Sixteen letters aside

Designing an antibody against a DUF4351 protein

The target is a DUF4351 domain-containing protein from Desulfofundulus: MEGKIEARQEVICKYLARRFGVDSASVQEKVPQLTDMDVLDRVLEQLFAANTLEEARNIIWEELSQSSY

The starting antibody Fv is: VH: EVKLVESGGGLVKPGGSLKLSCTASGISLSDDTTSWVRQIPEKRLEWVASIDEEGDLDYPDSVKGRFTISRDNVRNILYLQMSSLRSEDTALYYCARGTAMHYWGQGTLVTVSS VL: DIVMTQAAFSNPVTLGTSASISCRSTKSLRLSSSIYLLYWYLQKPGQSPQLLIYQLTNRNSGVPDRFSSSGSGTDFTLRISRVEAEDVGVYYCAQSVESPITFGGGTKLEIK

Folding the sequences together gives this model.
Amino acid sequence: MEGKIEARQEVICKYLARRFGVDSASVQEKVPQLTDMDVLDRVLEQLFAANTLEEARNIIWEELSQSSY
Amino acid sequence: EVKLVESGGGLVKPGGSLKLSCTASGISLSDDTTSWVRQIPEKRLEWVASIDEEGDLDYPDSVKGRFTISRDNVRNILYLQMSSLRSEDTALYYCARGTAMHYWGQGTLVTVSS
Amino acid sequence: DIVMTQAAFSNPVTLGTSASISCRSTKSLRLSSSIYLLYWYLQKPGQSPQLLIYQLTNRNSGVPDRFSSSGSGTDFTLRISRVEAEDVGVYYCAQSVESPITFGGGTKLEIK
């Protein structure tokens, strides 16, 4: 479970870094706070469809705000 | 092109106040952390304030209570209000954007002297 | 506070050879299994600092691949292969894993 979560987090961060560069560093730093496998899979799917860093950021931030309930 | 331009530095007496500005273009300051970092020429860099995308503020103990960072999201300007200034606050003050501090301005010089 | 320690000078290097700059922290800089909050900056004479490396191993856009960074929880190394004259300046490490954000004292790269 934990290893699979960490692997998904790593893939998301690598995607952000490769696609958006250093401007995505703050978004990458939030990814470790997402610890649900279904959430991580959904985030990855949504990120493939995102065209801008703002869209990618909103995807991550929306999940963070929901998890804080 | 991302550009950060600091202004408002100058000569001020101990105990005085000064307000610095950093005007940003080509990038929104509201989408990430922006910081003030100071440096005595050829000396250590010292972080002095940050404001994040949610508006949360942070300071080291050396300036806490004397310095206030703020941001005008509409005009895209970062501020540093400095009060109770001391001679050790003399430095070149940079504005730096991003959690990685990957955009820097040229700095504005603050001199605190009798 | 996390103290970041660097030697003030590197050993002088011949152009075209390799240089290494060390940085040590008093505490682990690990945020997660894949992210260390360790940064390298270059300040060339008369200029503002510029980011070289973020999160331990990621090169900033435009930074040549002859710059690389590695390390473990508290010991970090910036390696510059094929040193060029434009690499002259002061190299700073920094951490952001906990407040206050702290910088090393800087290491001046000298060419023989």

Every structure and outcome here is a computer prediction of binding, not a measurement.

Mutant 1. With the starting design as the template and each chain numbered sequentially, the swap is light-chain L37N. The leucine, in CDR-L1, rests against target E29. The mutant scores below the template. Asparagine hydrogen-bonds to E29, but heavy-chain T99 loses its bonds to E29 and the target S26 backbone, and heavy-chain E53 leaves target W61. A glutamate has a nonpolar stem as well as a charged tip, and covering that stem with leucine may be worth more than another polar partner.

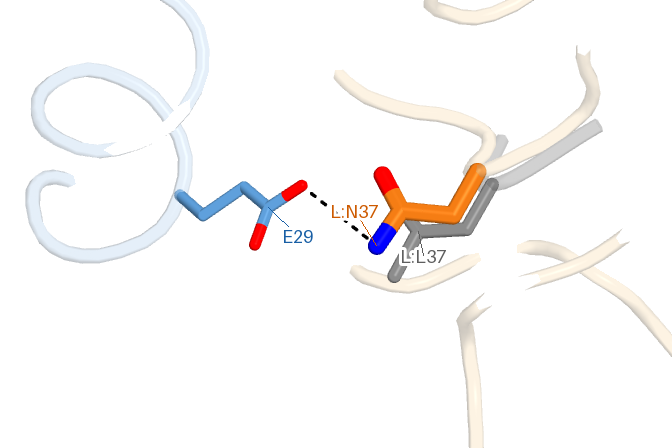
Light-chain L37N beside target E29, with the old side chain in gray, the new one in orange and the target in blue. Each close-up shows one of several predicted models, with close polar atoms joined by dashes; the text goes by what most predictions agree on, which may be fewer bonds.

Mutant 2. Heavy-chain T99M changes a CDR-H3 threonine that sits against target S26 and hydrogen-bonds to its backbone and to E29. This scores below the template. Methionine lies against S26 and E29 but makes neither bond, and heavy-chain D32 loses its own bond to S26. The longer side chain may be an awkward fit so close to the target helix.

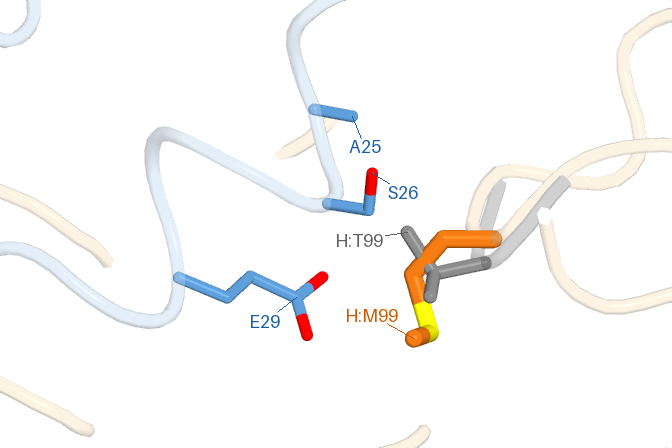
Heavy-chain T99M with target A25, S26 and E29.

Mutant 3. Heavy-chain D32Y, E53S and T99K come with light-chain S34G. In the template, D32 and T99 bond to target S26, T99 also bonds to E29, E53 leans on W61, and S34 meets E10. The mutant scores far below the template. The model cannot place it reliably, so there are no new contacts to read. Two larger side chains could crowd S26, but any of the four swaps might be responsible.

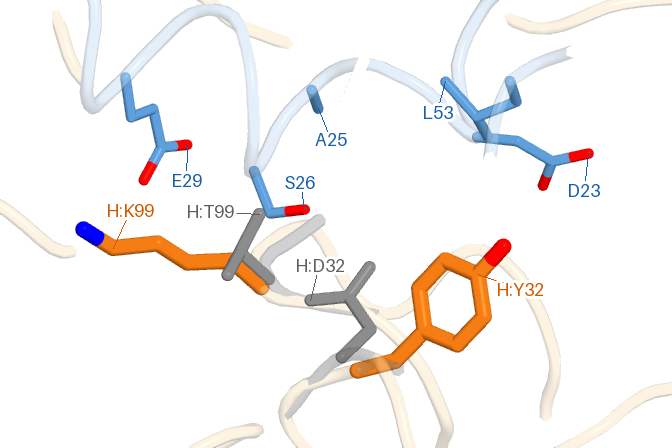
Heavy-chain T99K and D32Y laid onto the template's pose, with target D23, A25, S26, E29 and L53.

Mutant 4. The light chain takes I35N, Y54W, Q55W and N58Q. I35 touches target P32, while Q55 and N58 only graze the area around Q28. Y54, a framework residue, covers target V22 and A25 and bonds to the V22 backbone. The result is a score below the template's. The tryptophan at 54 spreads over target A17, G21, V22, A25 and Q28, and the one at 55 reaches Q28 and E29. However, the backbone bond goes, and light-chain L31, S32 and L37 lose their packing. The added bulk may be pushing CDR-L1 away, though the swaps cannot be separated.

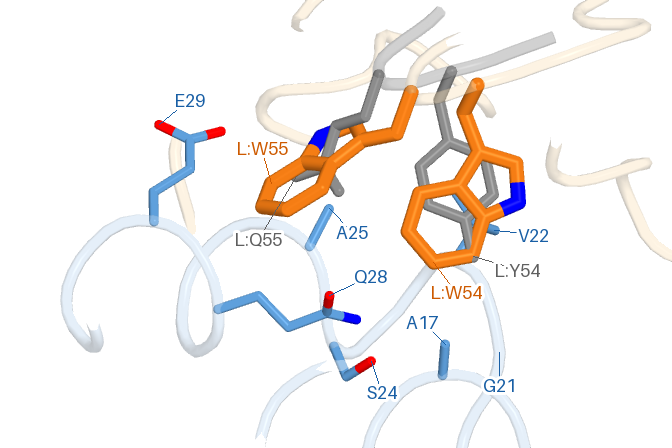
Light-chain Y54W and Q55W with target A17, G21, V22, S24, A25, Q28 and E29.

Mutant 5. Heavy-chain D32S, E53R and Y103T join light-chain S32K. The old residues respectively bond to target S26, lean on W61, brush D23 and rest on P32. Together the swaps score below the template. The arginine forms a salt bridge with target E54 but also lies close to the like charge of target R57. The new serine and threonine find no lasting partner, the lysine only skims target E6, and heavy-chain T99 loses both hydrogen bonds. Weaker anchoring around S26 and repulsion at R57 are both plausible costs.

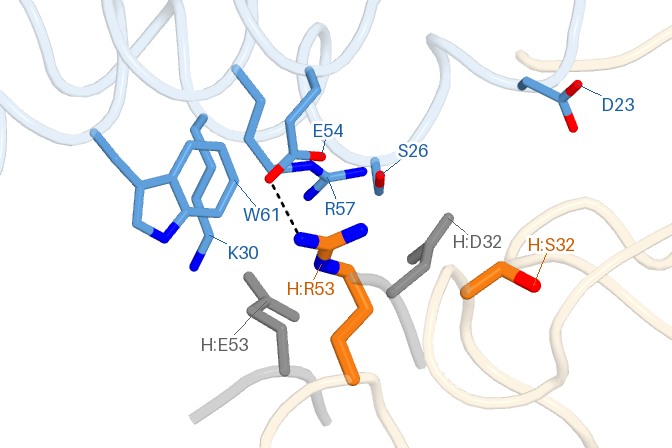
Heavy-chain E53R and D32S with target D23, S26, K30, E54, R57 and W61.

Mutant 6. Light-chain I35M replaces the CDR-L1 isoleucine that touches target P32. It scores above the template and takes its place. Methionine gives up P32 and settles against target C13, Q28 and E29, while light-chain Q55 gains a bond to the A25 backbone. An unbranched, flexible side chain probably reaches surface that isoleucine cannot. Since this is a lone swap, the credit is clear.

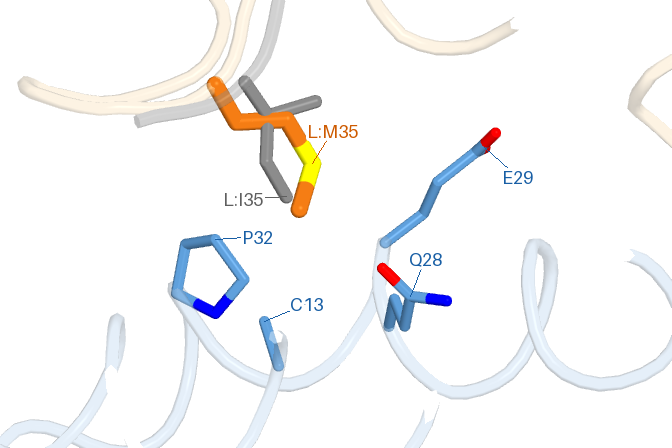
Light-chain I35M with target C13, Q28, E29 and P32.

Mutant 7. Heavy-chain D31F, T99V and Y103M are combined with light-chain L31K. D31 and Y103 have only glancing contact with target R57 and D23. T99 sits on S26 and bonds to its backbone, and L31 lies against E29. The mutant scores above the template, and all four swaps carry forward. Valine, about the size of threonine, trades the hydrogen bond for packing across target A25, S26 and E29. The other three new residues hardly meet the target, and heavy-chain R97 gains a salt bridge to target D23. Valine's fit is a tempting explanation, but it is not tested alone.

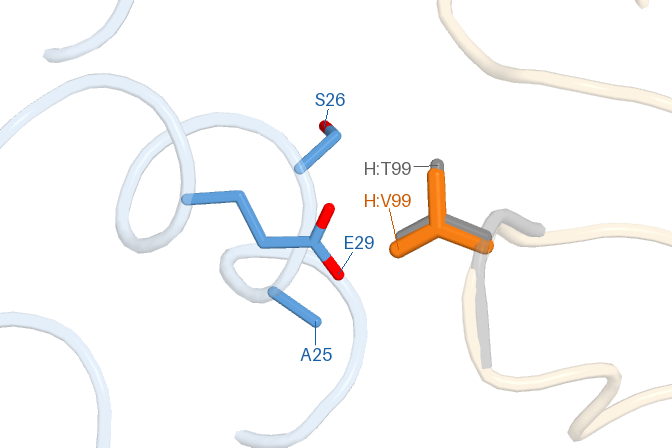
Heavy-chain T99V with target A25, S26 and E29.

Mutant 8. Light-chain L29V and Y39N both fall in CDR-L1. L29 has no persistent target contact, and Y39 hydrogen-bonds to target E29. The pair scores above the template and becomes the new one. Neither new residue holds a contact with the target. Heavy-chain E53 returns to target W61, while the heavy-chain R97 salt bridge and the backbone bond from light-chain Y54 disappear. These contacts do not readily explain the gain, though smaller side chains might let the loop settle differently.

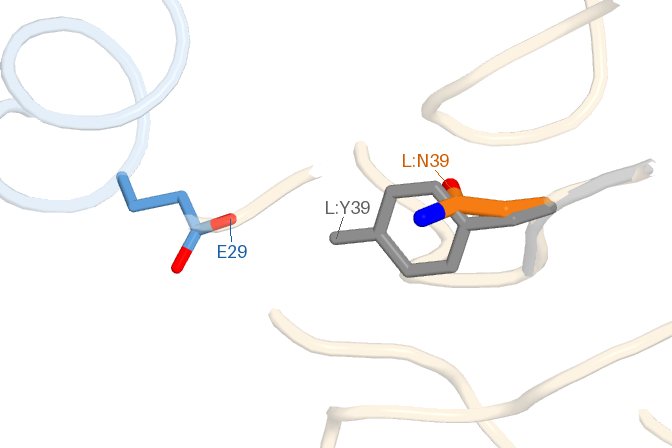
Light-chain Y39N with target E29.

Mutant 9. Heavy-chain D32N accompanies light-chain S32I, S33M and Y54R. The aspartate bonds to target S26, the serines touch P32 and E6, and the tyrosine covers V22 and A25. This scores far below the template. No dependable binding arrangement emerges. Putting a charge against the nonpolar V22 and A25 is one suspect, but enlarging the serines or neutralizing the aspartate could also matter.

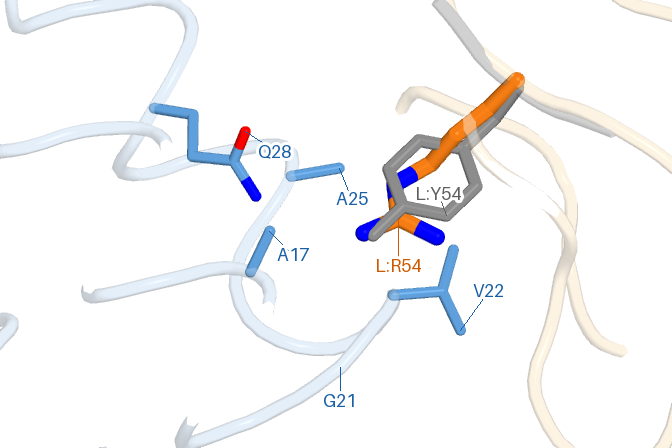
Light-chain Y54R laid onto the template's pose, with target A17, G21, V22, A25 and Q28.

Mutant 10. The swaps are heavy-chain E53R and light-chain Y54R. E53 now lies against target R57 and W61 and forms a salt bridge with R57, while Y54 sits over V22 and A25. The score falls far below the template's. The model is again unsure where the antibody belongs. Either swap could do harm, since one turns an attraction to R57 into a likely repulsion and the other strips an aromatic ring from a nonpolar patch.

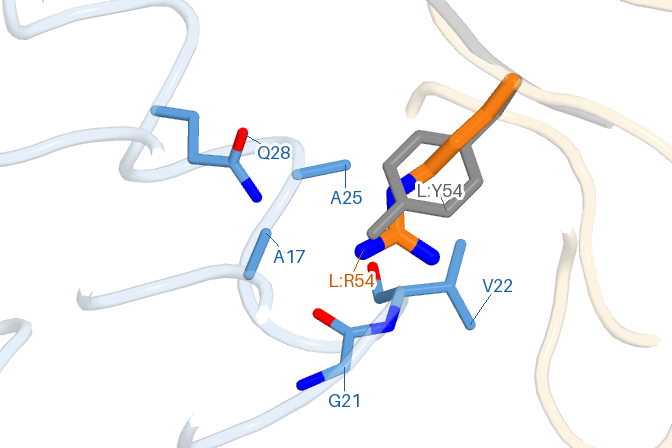
Light-chain Y54R overlaid on the template's pose, near target A17, G21, V22, A25 and Q28.

Mutant 11. Light-chain Y54P alters only the tyrosine over target V22 and A25. It scores far below the template. Proline just brushes V22 and no longer covers A25. This shows that the position matters in its own right, probably for the ring's packing, although proline may also distort the framework backbone.

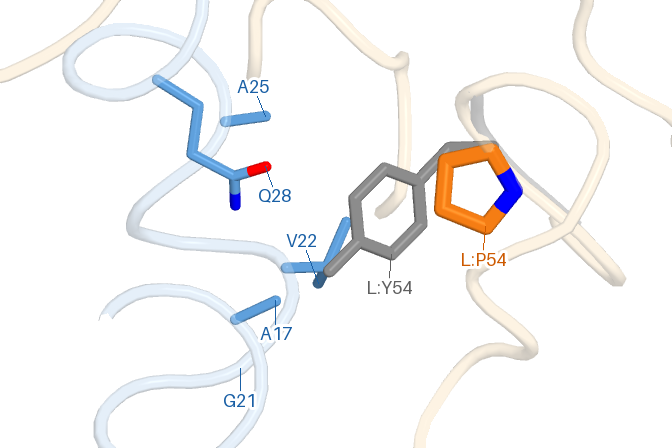
Light-chain Y54P with target A17, G21, V22, A25 and Q28.

Mutant 12. Light-chain S34T adds a methyl group to the serine that meets target E10. It scores level with the template, which stays. Threonine keeps the E10 contact, light-chain S33 gains a hydrogen bond to target E6, and heavy-chain R97 pairs with D23 again. There seems to be room for the methyl, but the extra bonds bring no predicted benefit.

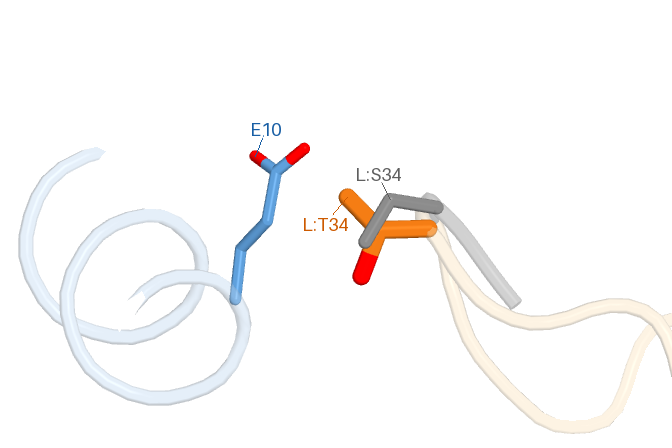
Light-chain S34T with target E10.

Mutant 13. Light-chain S32T makes the same small change at the serine resting on target P32. The score is essentially unchanged, and the swap is not kept. Threonine stays on P32, light-chain K31 moves against target E29, and light-chain S33 trades packing on E6 for a hydrogen bond. Either small hydroxyl side chain appears to serve here.

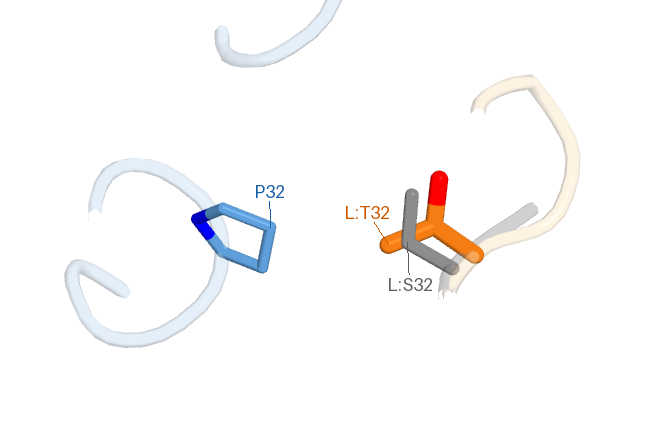
Light-chain S32T with target P32.

Mutant 14. Heavy-chain F31D and M103Y restore two starting residues. F31 skims target E54 and R57, and M103 skims D23. The mutant roughly ties with the template, which remains in place. The restored residues are just as peripheral. This suggests that the gain in mutant 7 owes more to heavy-chain T99V, light-chain L31K or both.

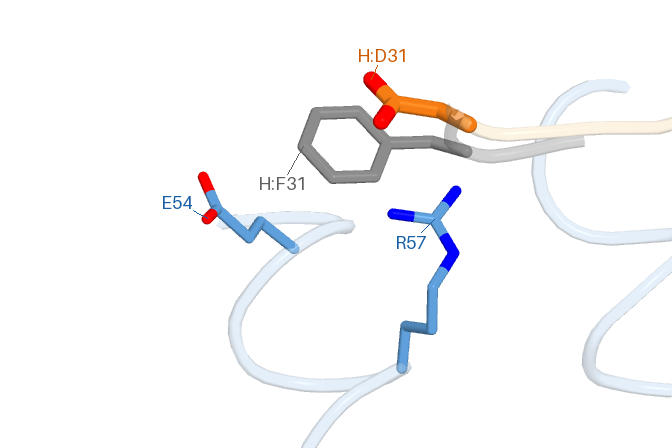
Heavy-chain F31D with target E54 and R57.

Mutant 15. The heavy chain receives E54Y, V99T, H102N and M103Y. Its E54 bonds to target W61, and V99 spans A25, S26 and E29. H102 touches V22 and bonds to D23, which M103 only grazes. This scores about the same as the template and is not carried forward. The tyrosine at 54 lies against W61, threonine regains its bonds to S26 and E29, asparagine copies the histidine's contacts, and the tyrosine at 103 bonds to D23. Each swap seems to offer a workable substitute, although gains and losses could be canceling.

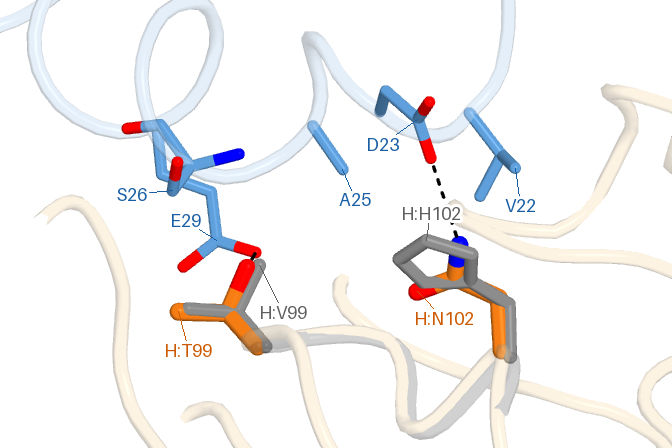
Heavy-chain V99T and H102N with target V22, D23, A25, S26 and E29.

Mutant 16. Light-chain K31N and L37Y change two neighbors of target E29, which the lysine brushes and the leucine presses against. The mutant scores far below the template. Tyrosine still meets E29, and asparagine drifts toward target P32. Despite new polar contacts elsewhere, light-chain S32, S33 and S34 lose their packing on target P32, E6 and E10. The larger ring may prop the loop away from the target, though losing the lysine's charge could contribute.

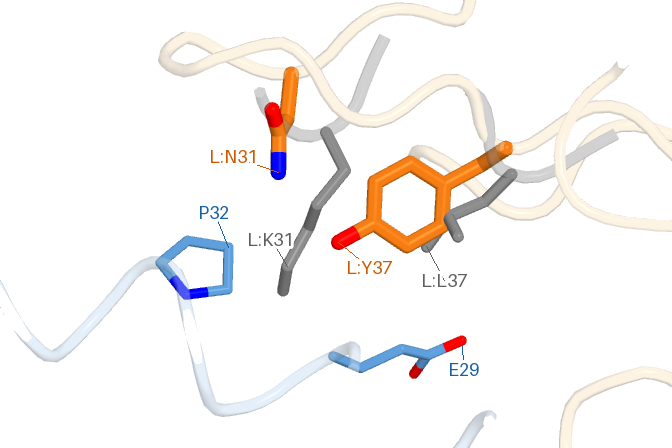
Light-chain L37Y and K31N with target E29 and P32.

The best design is mutant 8, which scores far above the starting antibody and has a confidently predicted interface. It carries heavy-chain D31F, T99V and Y103M, and light-chain L29V, L31K, I35M and Y39N.

Its sequence is: VH: EVKLVESGGGLVKPGGSLKLSCTASGISLSFDTTSWVRQIPEKRLEWVASIDEEGDLDYPDSVKGRFTISRDNVRNILYLQMSSLRSEDTALYYCARGVAMHMWGQGTLVTVSS VL: DIVMTQAAFSNPVTLGTSASISCRSTKSVRKSSSMYLLNWYLQKPGQSPQLLIYQLTNRNSGVPDRFSSSGSGTDFTLRISRVEAEDVGVYYCAQSVESPITFGGGTKLEIK

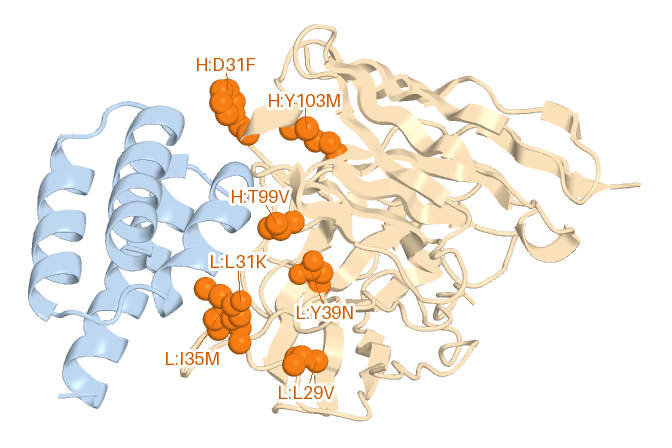
The final complex, with the target in pale blue, the binder in pale orange and side chains that differ from the start as orange spheres.

The predictions favor close, mostly nonpolar packing along the target's V22 to E29 stretch. On the light chain, that means tyrosine at 54 over V22 and A25, methionine at 35 against Q28 and E29, and leucine at 37 against E29. Heavy-chain 99 suits a compact, branched valine or threonine beside S26.

Around this core, the favored designs keep heavy-chain D32 bonded to target S26, a hydrogen-bonding histidine or asparagine at heavy-chain 102 for target D23, and acidic heavy-chain E53 beside target R57 and W61. Small polar residues at light-chain 32 to 34 keep CDR-L1 against target P32, E6 and E10.

The predictions disfavor replacing light-chain Y54 or L37 and lengthening heavy-chain 99. They also argue against arginine at heavy-chain 53, though that swap only appears alongside others. Extra hydrogen bonds and salt bridges are a poor guide by themselves, since several mutants gain them with no improvement in predicted binding.